The target is YsnE, a putative N-acetyltransferase from Micrococcales, or possibly one domain of it: MSFVIERVLRSTPALSAFIAAHHADMQGTAPPESQHALAVERLFTPGIRLFATTAEGRIVATGALAPVEDGHEELKSMRTDPSMRGRGLGRAMLAFLIDDAAERGIRRLSLETGRHDFFAPARAMYAKAGFVECAAFGRYQPDENSAFMTLVPVPAIMVG

The starting binder is a nanobody of 125 residues: QVQLVESGGGSVQAGGSLRLSCAASGSTSRLLAVGWFRQAPGKEREGVAALAIYLDKTYYANSVKGRFTVSLDNAKNTVYLQMNSLKPEDTALYYCAATRRIVEDPLNLKFYDYWGQGTQVTVSA

A model of the two together, with the target as the first chain:
């Protein structure tokens, strides 16, 4: 089976449903004030680069890059369909986003994720890719429910 | 576009070793897998060895496990195939291939979009 990662320029009902399911999966993992997921409408704000992985027309994963400051972007909306976990889709999206950022001269990538066990696989994936824990960045405040991680410098474009 | 150029082929006696190289150039960003394929005279092209880059995981055809090793040098944009303990049945035209697809079977040639011209390996008894 194969999957394709593509830039998403417009919202669709399928994308909205996929993002809504992600927010629902996060309920109970942190207090509302500690939840930082973007509503689907905000993913099309200028400066945000949203990508989706599809198989036979079905969306199975998402990921986005959002601006933080000059030379620094944040990973947002990283989700893999629960039925498709364990197949490397999250790692592929992460590799794709790192290359997308590198091609545009971004030197630092950061993210916020939860400390709840629900997010443990994501934290492990980011660590394997070279992300390390860091202080809250941008508009984030320190929060016991949040883990902040960063990759600096963004590595050179990989050969496949 | 991506250009792939193989080198390192040649003639060798059974039991010998060869190292194939595949230099990648052009728009090499976002490649997710690279692989080596081969075609013997009168046979179908088949997967030999591959690297799913996004998993850092290697895959081998059963006929070459323990004898062949695929690797990647990011600094040189070069994929290698180290071939040890070569046998006459390894004689074939060897191709390098790459894809931007996420593939669950990296030895399946149909998922690869970019191909080199091939390099000949001949193993004499």
């Amino acid at each position: 089976m194969s999957f394709v990662i593509e830039r998403v320029l417009r919202s669709t009902p399928a994308l909205s449903a996929f993002i809504a399911a992600h927010h629902a999966d996060m309920q109970g993992t942190a207090p509302p004030e500690s939840q930082h997921a973007l509503a689907v409408e905000r993913l099309f704000t200028p400066g945000i680069r949203l990508f989706a992985t599809t198989a036979e027309g079905r969306i199975v994963a998402t990921g986005a890059l959002a601006p933080v400051e000059d030379g620094h972007e944040e990973l947002k909306s990283m989700r893999t369909d629960p039925s498709m976990r364990g197949r490397g889709l999250g790692r592929a999206m992460l590799a794709f986003l790192i290359d997308d950022a590198a091609e545009r001269g971004i030197r630092r990538l950061s993210l916020e994720t939860g400390r709840h066990d629900f997010f443990a696989p994501a934290r492990a994936m980011y660590a394997k890719a070279g992300f390390v824990e860091c202080a809250a960045f941008g508009r984030y405040q320190p929060d016991e429910n949040s883990a902040f991680m960063t990759l600096v410098p963004v590595p050179a474009i990989m050969v496949g | 576009q991506v250009q792939l150029v193989e080198s390192g082929g040649g003639s060798v006696q059974a039991g010998g070793s060869l190292r194939l190289s595949c230099a990648a150039s052009g728009s090499t960003s976002r490649l997710l897998a690279v692989g080596w394929f081969r075609q013997a005279p009168g046979k179908e092209r088949e997967g030999v060895a591959a690297l799913a880059i996004y998993l850092d995981k290697t895959y081998y055809a059963n006929s070459v496990k323990g004898r062949f090793t695929v690797s990647l040098d990011n600094a040189k944009n070069t994929v290698y195939l180290q071939m040890n303990s070569l046998k006459p049945e390894d004689t074939a035209l060897y191709y390098c291939a790459a894809t931007r697809r996420i593939v669950e079977d990296p030895l399946n040639l149909k998922f690869y979009d970019y191909w080199g011209q091939g390099t000949q390996v001949t193993v004499s008894a």

Both chains are numbered sequentially, without an antibody numbering scheme. The target's site combines its N-terminal stretch (Met1 to Ile5), a loop and helix (Arg87 to Glu103), and its tail (Ile157 to Gly160). All structures and outcomes here are computed predictions, and none is measured.

Each variant is built on the current lead, initially the starting binder, and compared with it. Substitutions are always in the binder, and the partners named for them belong to the target.

How does p.Thr28Glu + p.Tyr54Trp + p.Val103Ile fare? Thr28 in CDR1 shares a backbone hydrogen bond with target Gly160. Tyr54 in CDR2 rests against Gly88 and Ala92 and has a backbone hydrogen bond with Arg91. Val103 in CDR3 grazes Met1 and Ser2.

Result: The variant ranks far worse, with no reliable placement on the target. Tryptophan may be too bulky beside the helix, though any of the substitutions could be responsible.

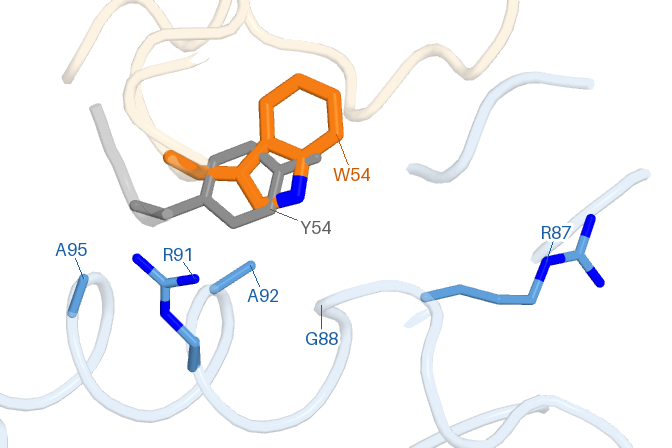
p.Tyr54Trp near target Gly88, Arg91 and Ala92, with the old side chain gray, the new one orange and target residues blue. Here and below, any dashes link polar atoms that lie close in one sampled model; the text goes by what most predictions agree on, which may be fewer bonds.

What about p.Thr28Ser + p.Leu31Tyr + p.Leu32Val, all in CDR1? Thr28 bonds to target Gly160, Leu31 leans on Val159 and Gly160, and Leu32 brushes Ala92 and Gly160.

Result: The ranking is essentially unchanged, so the lead stays. Ser28 only skims the tail, and Tyr31 and Val32 find no lasting partner. Binder Tyr54 leaves Gly88 for Ala95, Phe96 and a hydrogen bond to Asp99, perhaps offsetting these and other losses.

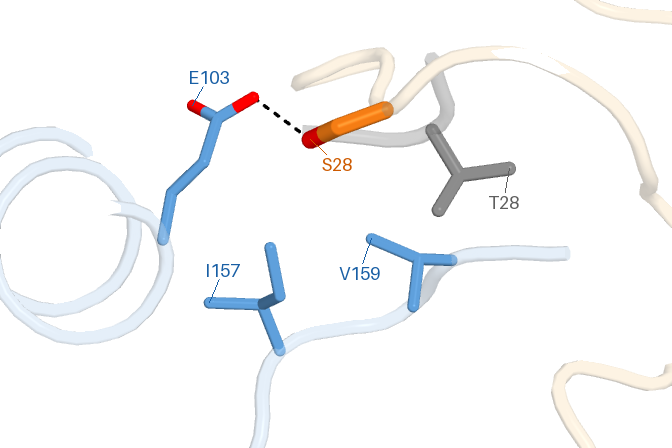
p.Thr28Ser near target Ile157 and Val159, with the old binder superimposed on the new pose.

What follows from p.Tyr54Phe + p.Leu55Gln + p.Glu104Leu? Tyr54 and Leu55 both meet the helix around target Arg91. Glu104 in CDR3 pairs its backbone with Met1, touches Phe3 and forms a salt bridge with Arg87.

Result: Binding is predicted to be much weaker, and no dependable complex emerges. Removing the charge partner of Arg87 is one plausible cost.

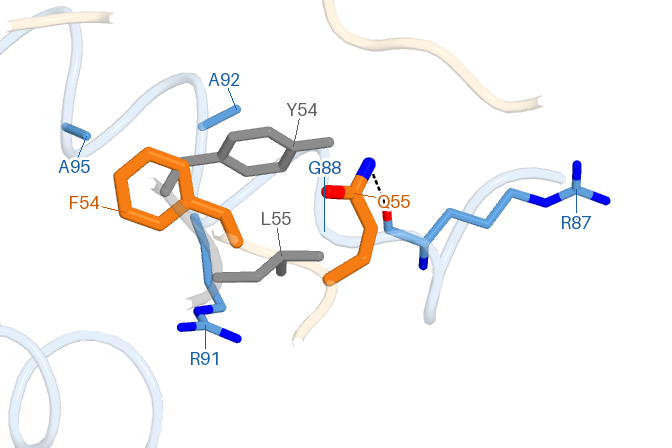
p.Tyr54Phe + p.Leu55Gln near target Gly88, Arg91 and Ala92.

Where does p.Thr28Asp + p.Leu31Phe + p.Tyr54Val land? Thr28 and Leu31 hold the target's tail, while Tyr54 covers Gly88 and Ala92.

Result: It ranks far below the lead, its position on the target unresolved. Valine may be too short to cover the helix as a ring does.

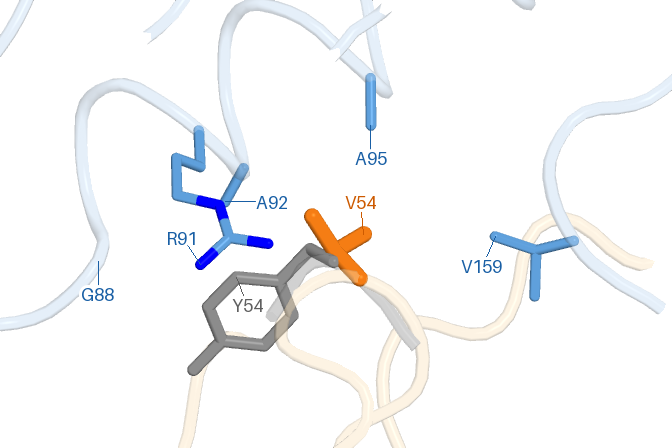
p.Tyr54Val near target Gly88, Arg91 and Ala92.

How does p.Thr28Asn + p.Ser29Tyr + p.Ile102His compare? Thr28 bonds to target Gly160 and Ser29 to Glu103. Ile102 in CDR3 pairs its backbone with Phe3 and nestles among Phe3, Ile5, Leu89 and Ala92.

Result: This variant is predicted to bind far worse and yields no trustworthy structure. A polar histidine may suit that greasy pocket poorly.

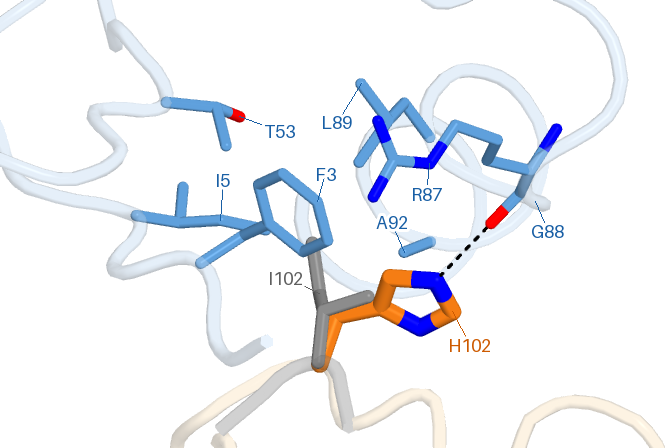
p.Ile102His among target Phe3, Ile5, Leu89 and Ala92.

What happens with p.Arg30His + p.Ala52Ser + p.Ile102Val? Arg30 lies against target Phe96 and forms salt bridges with Asp100 and Glu103, but sits near the like-charged Arg49. Ala52 has no regular partner, and Ile102 occupies the Phe3 pocket.

Result: It ranks better and becomes the current lead, carrying all three substitutions forward. His30 contacts Phe96, Asp99 and Asp100 and hydrogen-bonds to Glu103, without the repulsion from Arg49. Val102 keeps the pocket contacts except Leu89, and Ser52 stays unengaged. Charge relief or an easier pocket fit may explain the gain.

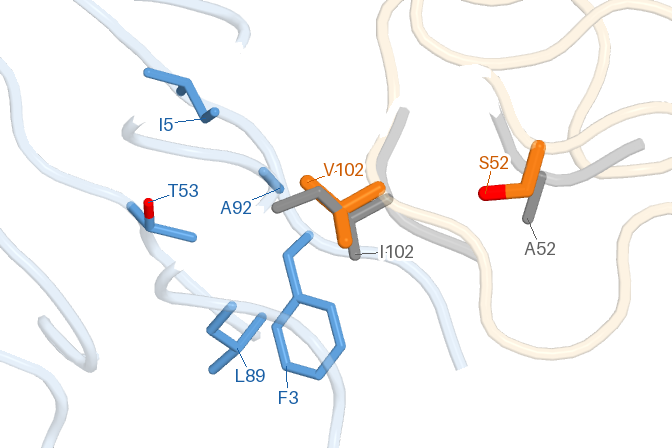
p.Ile102Val + p.Ala52Ser, with target Phe3, Ile5, Leu89 and Ala92.

What does p.Asp56Gly + p.Lys57Glu + p.Arg101Glu do? In CDR2, Asp56 just reaches target Arg91 and Lys57 has no stable contact. Arg101 in CDR3 rests on Ser2.

Result: The variant ranks much worse and has no credible docked position. It reverses two positive charges, and the acidic target may disfavor at least one of those reversals.

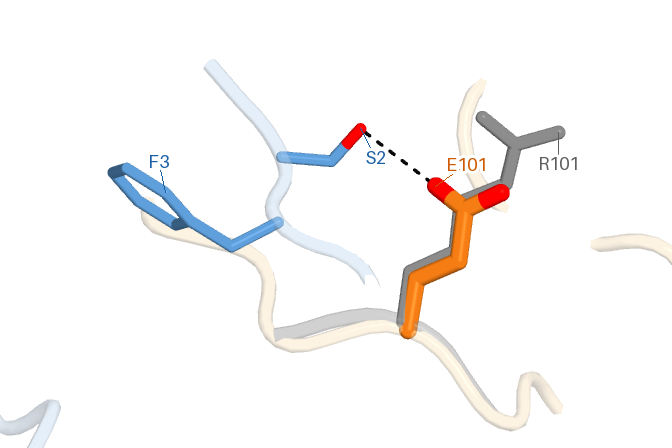
p.Arg101Glu beside target Ser2 and Phe3.

And p.Ser29Phe + p.Leu55Asn + p.Glu104Met? Ser29 hydrogen-bonds to target Glu103, Leu55 holds Arg91 through contact and a backbone hydrogen bond, and Glu104 bridges to Arg87.

Result: It is predicted to bind more weakly. Phe29 lies against target Asp99, Ala102 and Glu103 without the hydrogen bond, and Asn55 hardly reaches Arg91. Met104 keeps the backbone bond to Met1 but cannot form a salt bridge. The added nonpolar contact apparently does not repay the lost polar interactions.

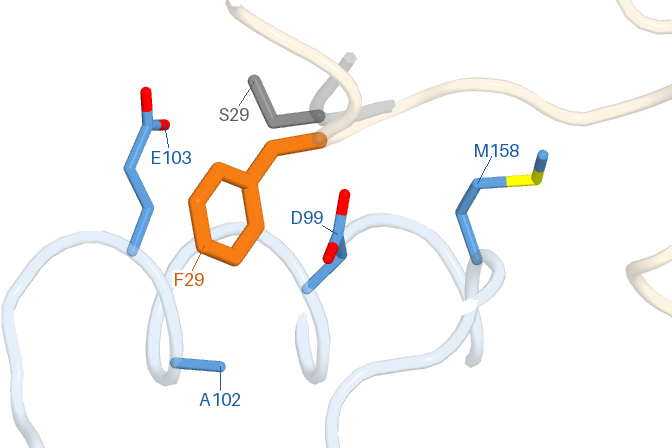
p.Ser29Phe beside target Asp99, Ala102 and Glu103.

What comes of p.His30Arg + p.Leu32Tyr + p.Ile53Thr? His30 spans the helix from target Phe96 to Glu103. Leu32 lightly touches Ile5 and Ala92, and Ile53 grazes Met158.

Result: The variant ranks worse. Arg30 regains its salt bridges but loses the backbone hydrogen bond with Asp99. Tyr32 reaches Phe96, while Thr53 lets go of the tail. Those losses may outweigh the salt bridges, which often contribute little on an exposed surface.

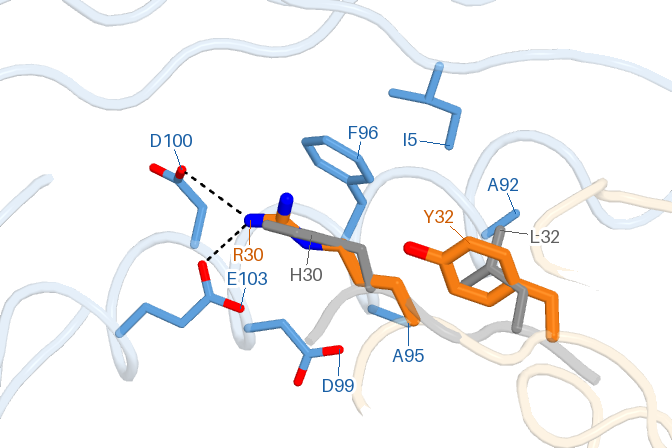
p.His30Arg + p.Leu32Tyr near target Phe96, Asp99, Asp100 and Glu103.

How about p.Ser29Leu + p.Arg101Ser + p.Val102Ile? Ser29 bonds to target Glu103, Arg101 lies against Ser2, and Val102 sits among Phe3, Ile5 and Ala92.

Result: Predicted binding is far weaker, with no settled complex. The starting binder docks with Ile102, so losing the Ser29 hydroxyl or the long, positive Arg101 is the likelier cause.

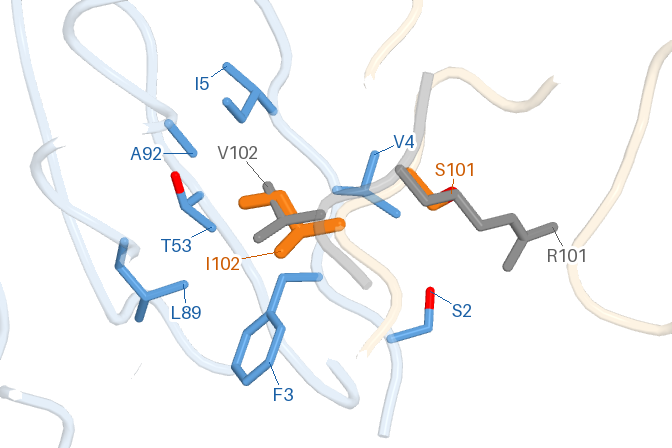
p.Val102Ile + p.Arg101Ser near target Ser2, Phe3, Ile5 and Ala92.

Where does p.Leu32Phe + p.Asp56Gly + p.Lys57Glu stand? Leu32 brushes target Ile5 and Ala92, Asp56 skims Arg91, and Lys57 lacks a consistent partner.

Result: It is predicted to bind much more tightly and becomes the current lead, with all three substitutions kept. Glu57 forms a salt bridge with Arg91, Phe32 grazes Ala92, and Gly56 makes no lasting contact. Binder Tyr54 moves from Gly88 and Arg91 to Ala95 and Phe96, and hydrogen-bonds to Asp99.

A similar tyrosine shift brought no net gain earlier, so the new charge pair is an attractive explanation. The same CDR2 substitutions fared badly alongside p.Arg101Glu, which casts suspicion on that change, though Phe32 also distinguishes the two variants.

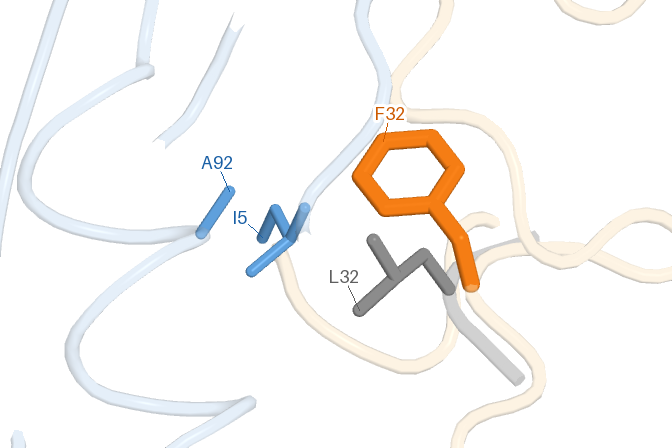
p.Leu32Phe beside target Ile5 and Ala92.

What happens with p.Ser29Asn + p.Leu31Asp + p.Tyr54Arg? Ser29 bonds to target Glu103, and Leu31 skims Asp99 and Met158. Tyr54 now lies against Ala92, Ala95, Phe96 and Ile157 while bonding to Asp99.

Result: This one ranks far worse, and its placement is uncertain. Arginine may be a poor substitute for a ring on this largely nonpolar patch, and Asp31 could repel target Asp99.

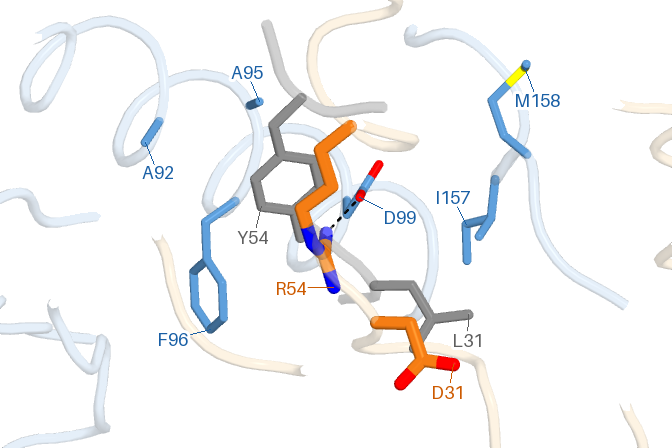
p.Tyr54Arg + p.Leu31Asp near target Ala95, Phe96, Asp99 and Met158.

How does p.Ser29Met + p.Glu57Trp + p.Glu104Lys fare? Ser29 bonds to target Glu103, while Glu57 and Glu104 pair with Arg91 and Arg87 respectively.

Result: It is predicted to bind much worse, and no convincing arrangement appears. Neither salt bridge can survive these changes, and Lys104 would probably repel Arg87.

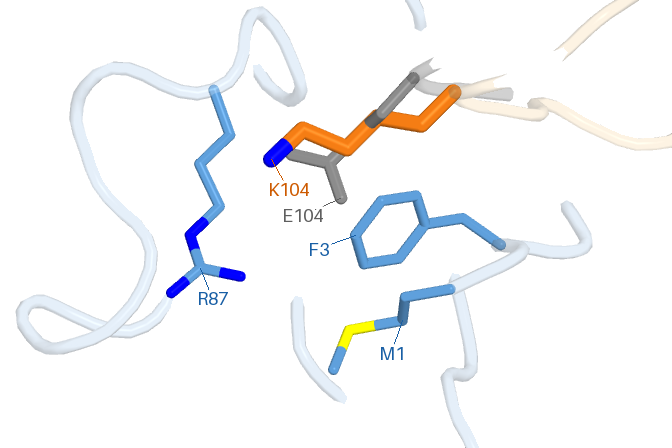
p.Glu104Lys near target Met1, Phe3 and Arg87.

What about p.Ser29Ala + p.Arg101Met + p.Phe111Leu? Ser29 bonds to target Glu103. In CDR3, Arg101 rests on Ser2, and Phe111 covers Met1 and Ser2.

Result: The variant ranks worse. Ala29 cannot make the side-chain hydrogen bond, Met101 and Leu111 only brush the N-terminal stretch, and binder Val103 loses Ser2. Both ends of the interface seem to loosen.

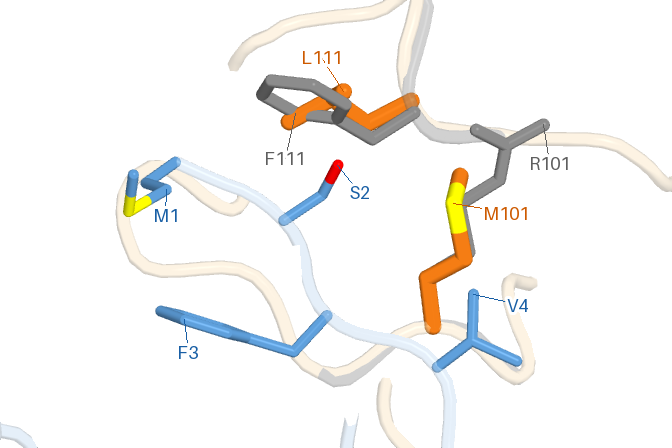
p.Arg101Met + p.Phe111Leu near target Met1, Ser2, Phe3 and Val4.

What follows from p.His30Arg + p.Val102Ile + p.Glu104Leu? His30 contacts the acidic end of the target helix, Val102 occupies the Phe3 pocket, and Glu104 pairs with Arg87.

Result: Much weaker binding is predicted. Arg30 forms its salt bridges but again approaches Arg49, and Ile102 adds no partner. Leu104 touches Arg87 without balancing its charge. Binder Asn77, in the framework, loses Met158 and Val159, although binder Asn74 picks up Met158. Poorer charge matching is a likely contributor.

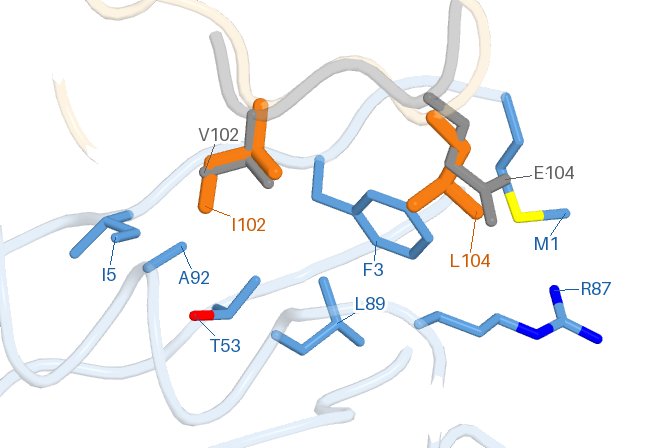
p.Val102Ile + p.Glu104Leu near target Met1, Phe3, Ile5 and Arg87.

How does p.Tyr54His + p.Leu55Val + p.Val102Tyr compare? Tyr54 covers the helix around target Phe96, Leu55 leans on Arg91 and Ala92, and Val102 sits beside Phe3 and Ile5.

Result: It ranks below the lead. His54 keeps the Asp99 hydrogen bond but loses Ala92 and Phe96, and Val55 disengages. Tyr102 trades Ile5 for Arg87, Gly88 and Leu89, bonding to the backbone of Arg87, while binder Phe32 settles against Ile5, Ala92 and Phe96. These additions apparently fail to replace CDR2's hold on the helix.

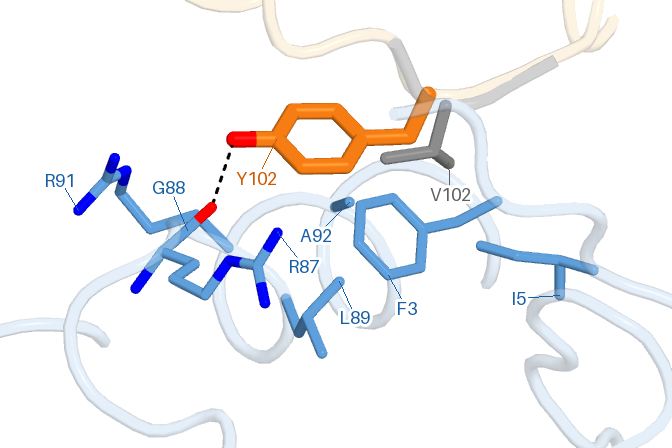
p.Val102Tyr among target Phe3, Arg87, Gly88, Leu89 and Ala92.

What does p.His30Arg + p.Arg101Glu + p.Val102Ile do? His30 bonds with target Asp99 and Glu103, Arg101 rests on Ser2, and Val102 pairs with Phe3.

Result: The variant ranks far worse. Arg30 bridges to Asp100 and Glu103 but lies near Arg49. Glu101 gains a hydrogen bond to Ser2, Ile102 keeps valine's partners, and binder Val103 loses Ser2. The contacts hardly explain so large a drop, though unfavorable charge at binder positions 30 and 101 may contribute.

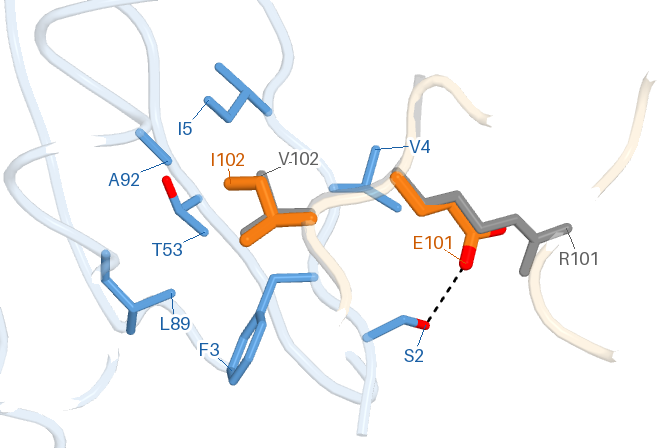
p.Val102Ile + p.Arg101Glu near target Ser2, Phe3 and Ile5.

And p.Ser29Leu + p.His30Asp + p.Leu55Phe? Ser29 and His30 both hydrogen-bond to target Glu103, and Leu55 lies against Arg91 and Ala92.

Result: It is predicted to bind far more weakly, with no reliable binding geometry. Asp30 would face Asp99, Asp100 and Glu103, making repulsion a likely factor.

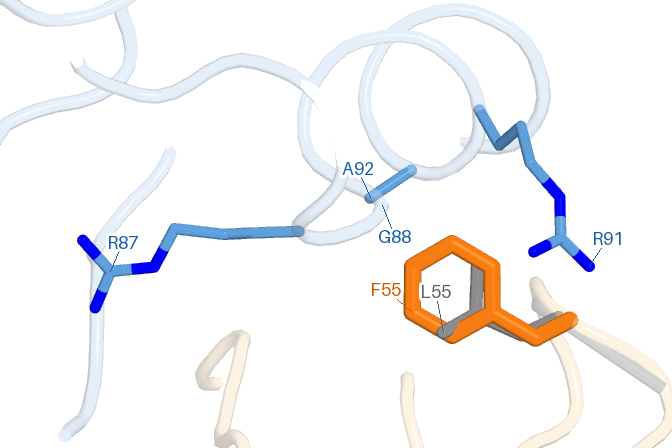
p.Leu55Phe near target Arg91 and Ala92, with the variant superimposed on the earlier design's pose.

The best design overall is p.Arg30His + p.Leu32Phe + p.Ala52Ser + p.Asp56Gly + p.Lys57Glu + p.Ile102Val. It ranks far above the starting binder, and its interface is predicted with confidence.

Its sequence is: QVQLVESGGGSVQAGGSLRLSCAASGSTSHLFAVGWFRQAPGKEREGVAALSIYLGETYYANSVKGRFTVSLDNAKNTVYLQMNSLKPEDTALYYCAATRRVVEDPLNLKFYDYWGQGTQVTVSA

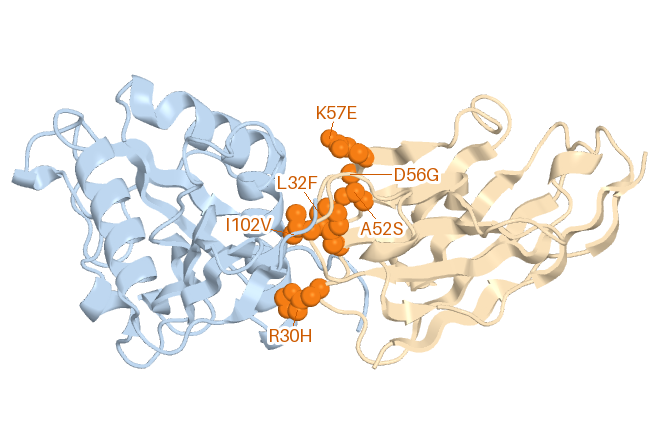
The whole final complex, with the target pale blue, the binder pale orange and side chains that differ from the start as orange spheres.

What, then, does this target want from a binder? Because substitutions always come in groups, preferences at single positions remain inferences.

Along the target's helix, the predictions favor a small hydrogen-bonding Ser29 and a histidine at binder position 30, both facing Glu103. They favor the ring and hydroxyl of binder Tyr54 for Phe96 and Asp99, with Leu55 against Arg91 and Ala92. Acidic side chains at binder positions 57 and 104 complement target Arg91 and Arg87.

At the target's N-terminus, they favor a compact, nonpolar Val102 in the Phe3 pocket, backbone pairing with Met1 and Phe3, and binder Arg101 and Phe111 over Ser2. Binder Ile53 and Asn77 hold the tail.

The predictions disfavor arginine or aspartate at binder position 30, losing the negative charge at 104, and every tested replacement of Ser29, Tyr54, Leu55 or Arg101.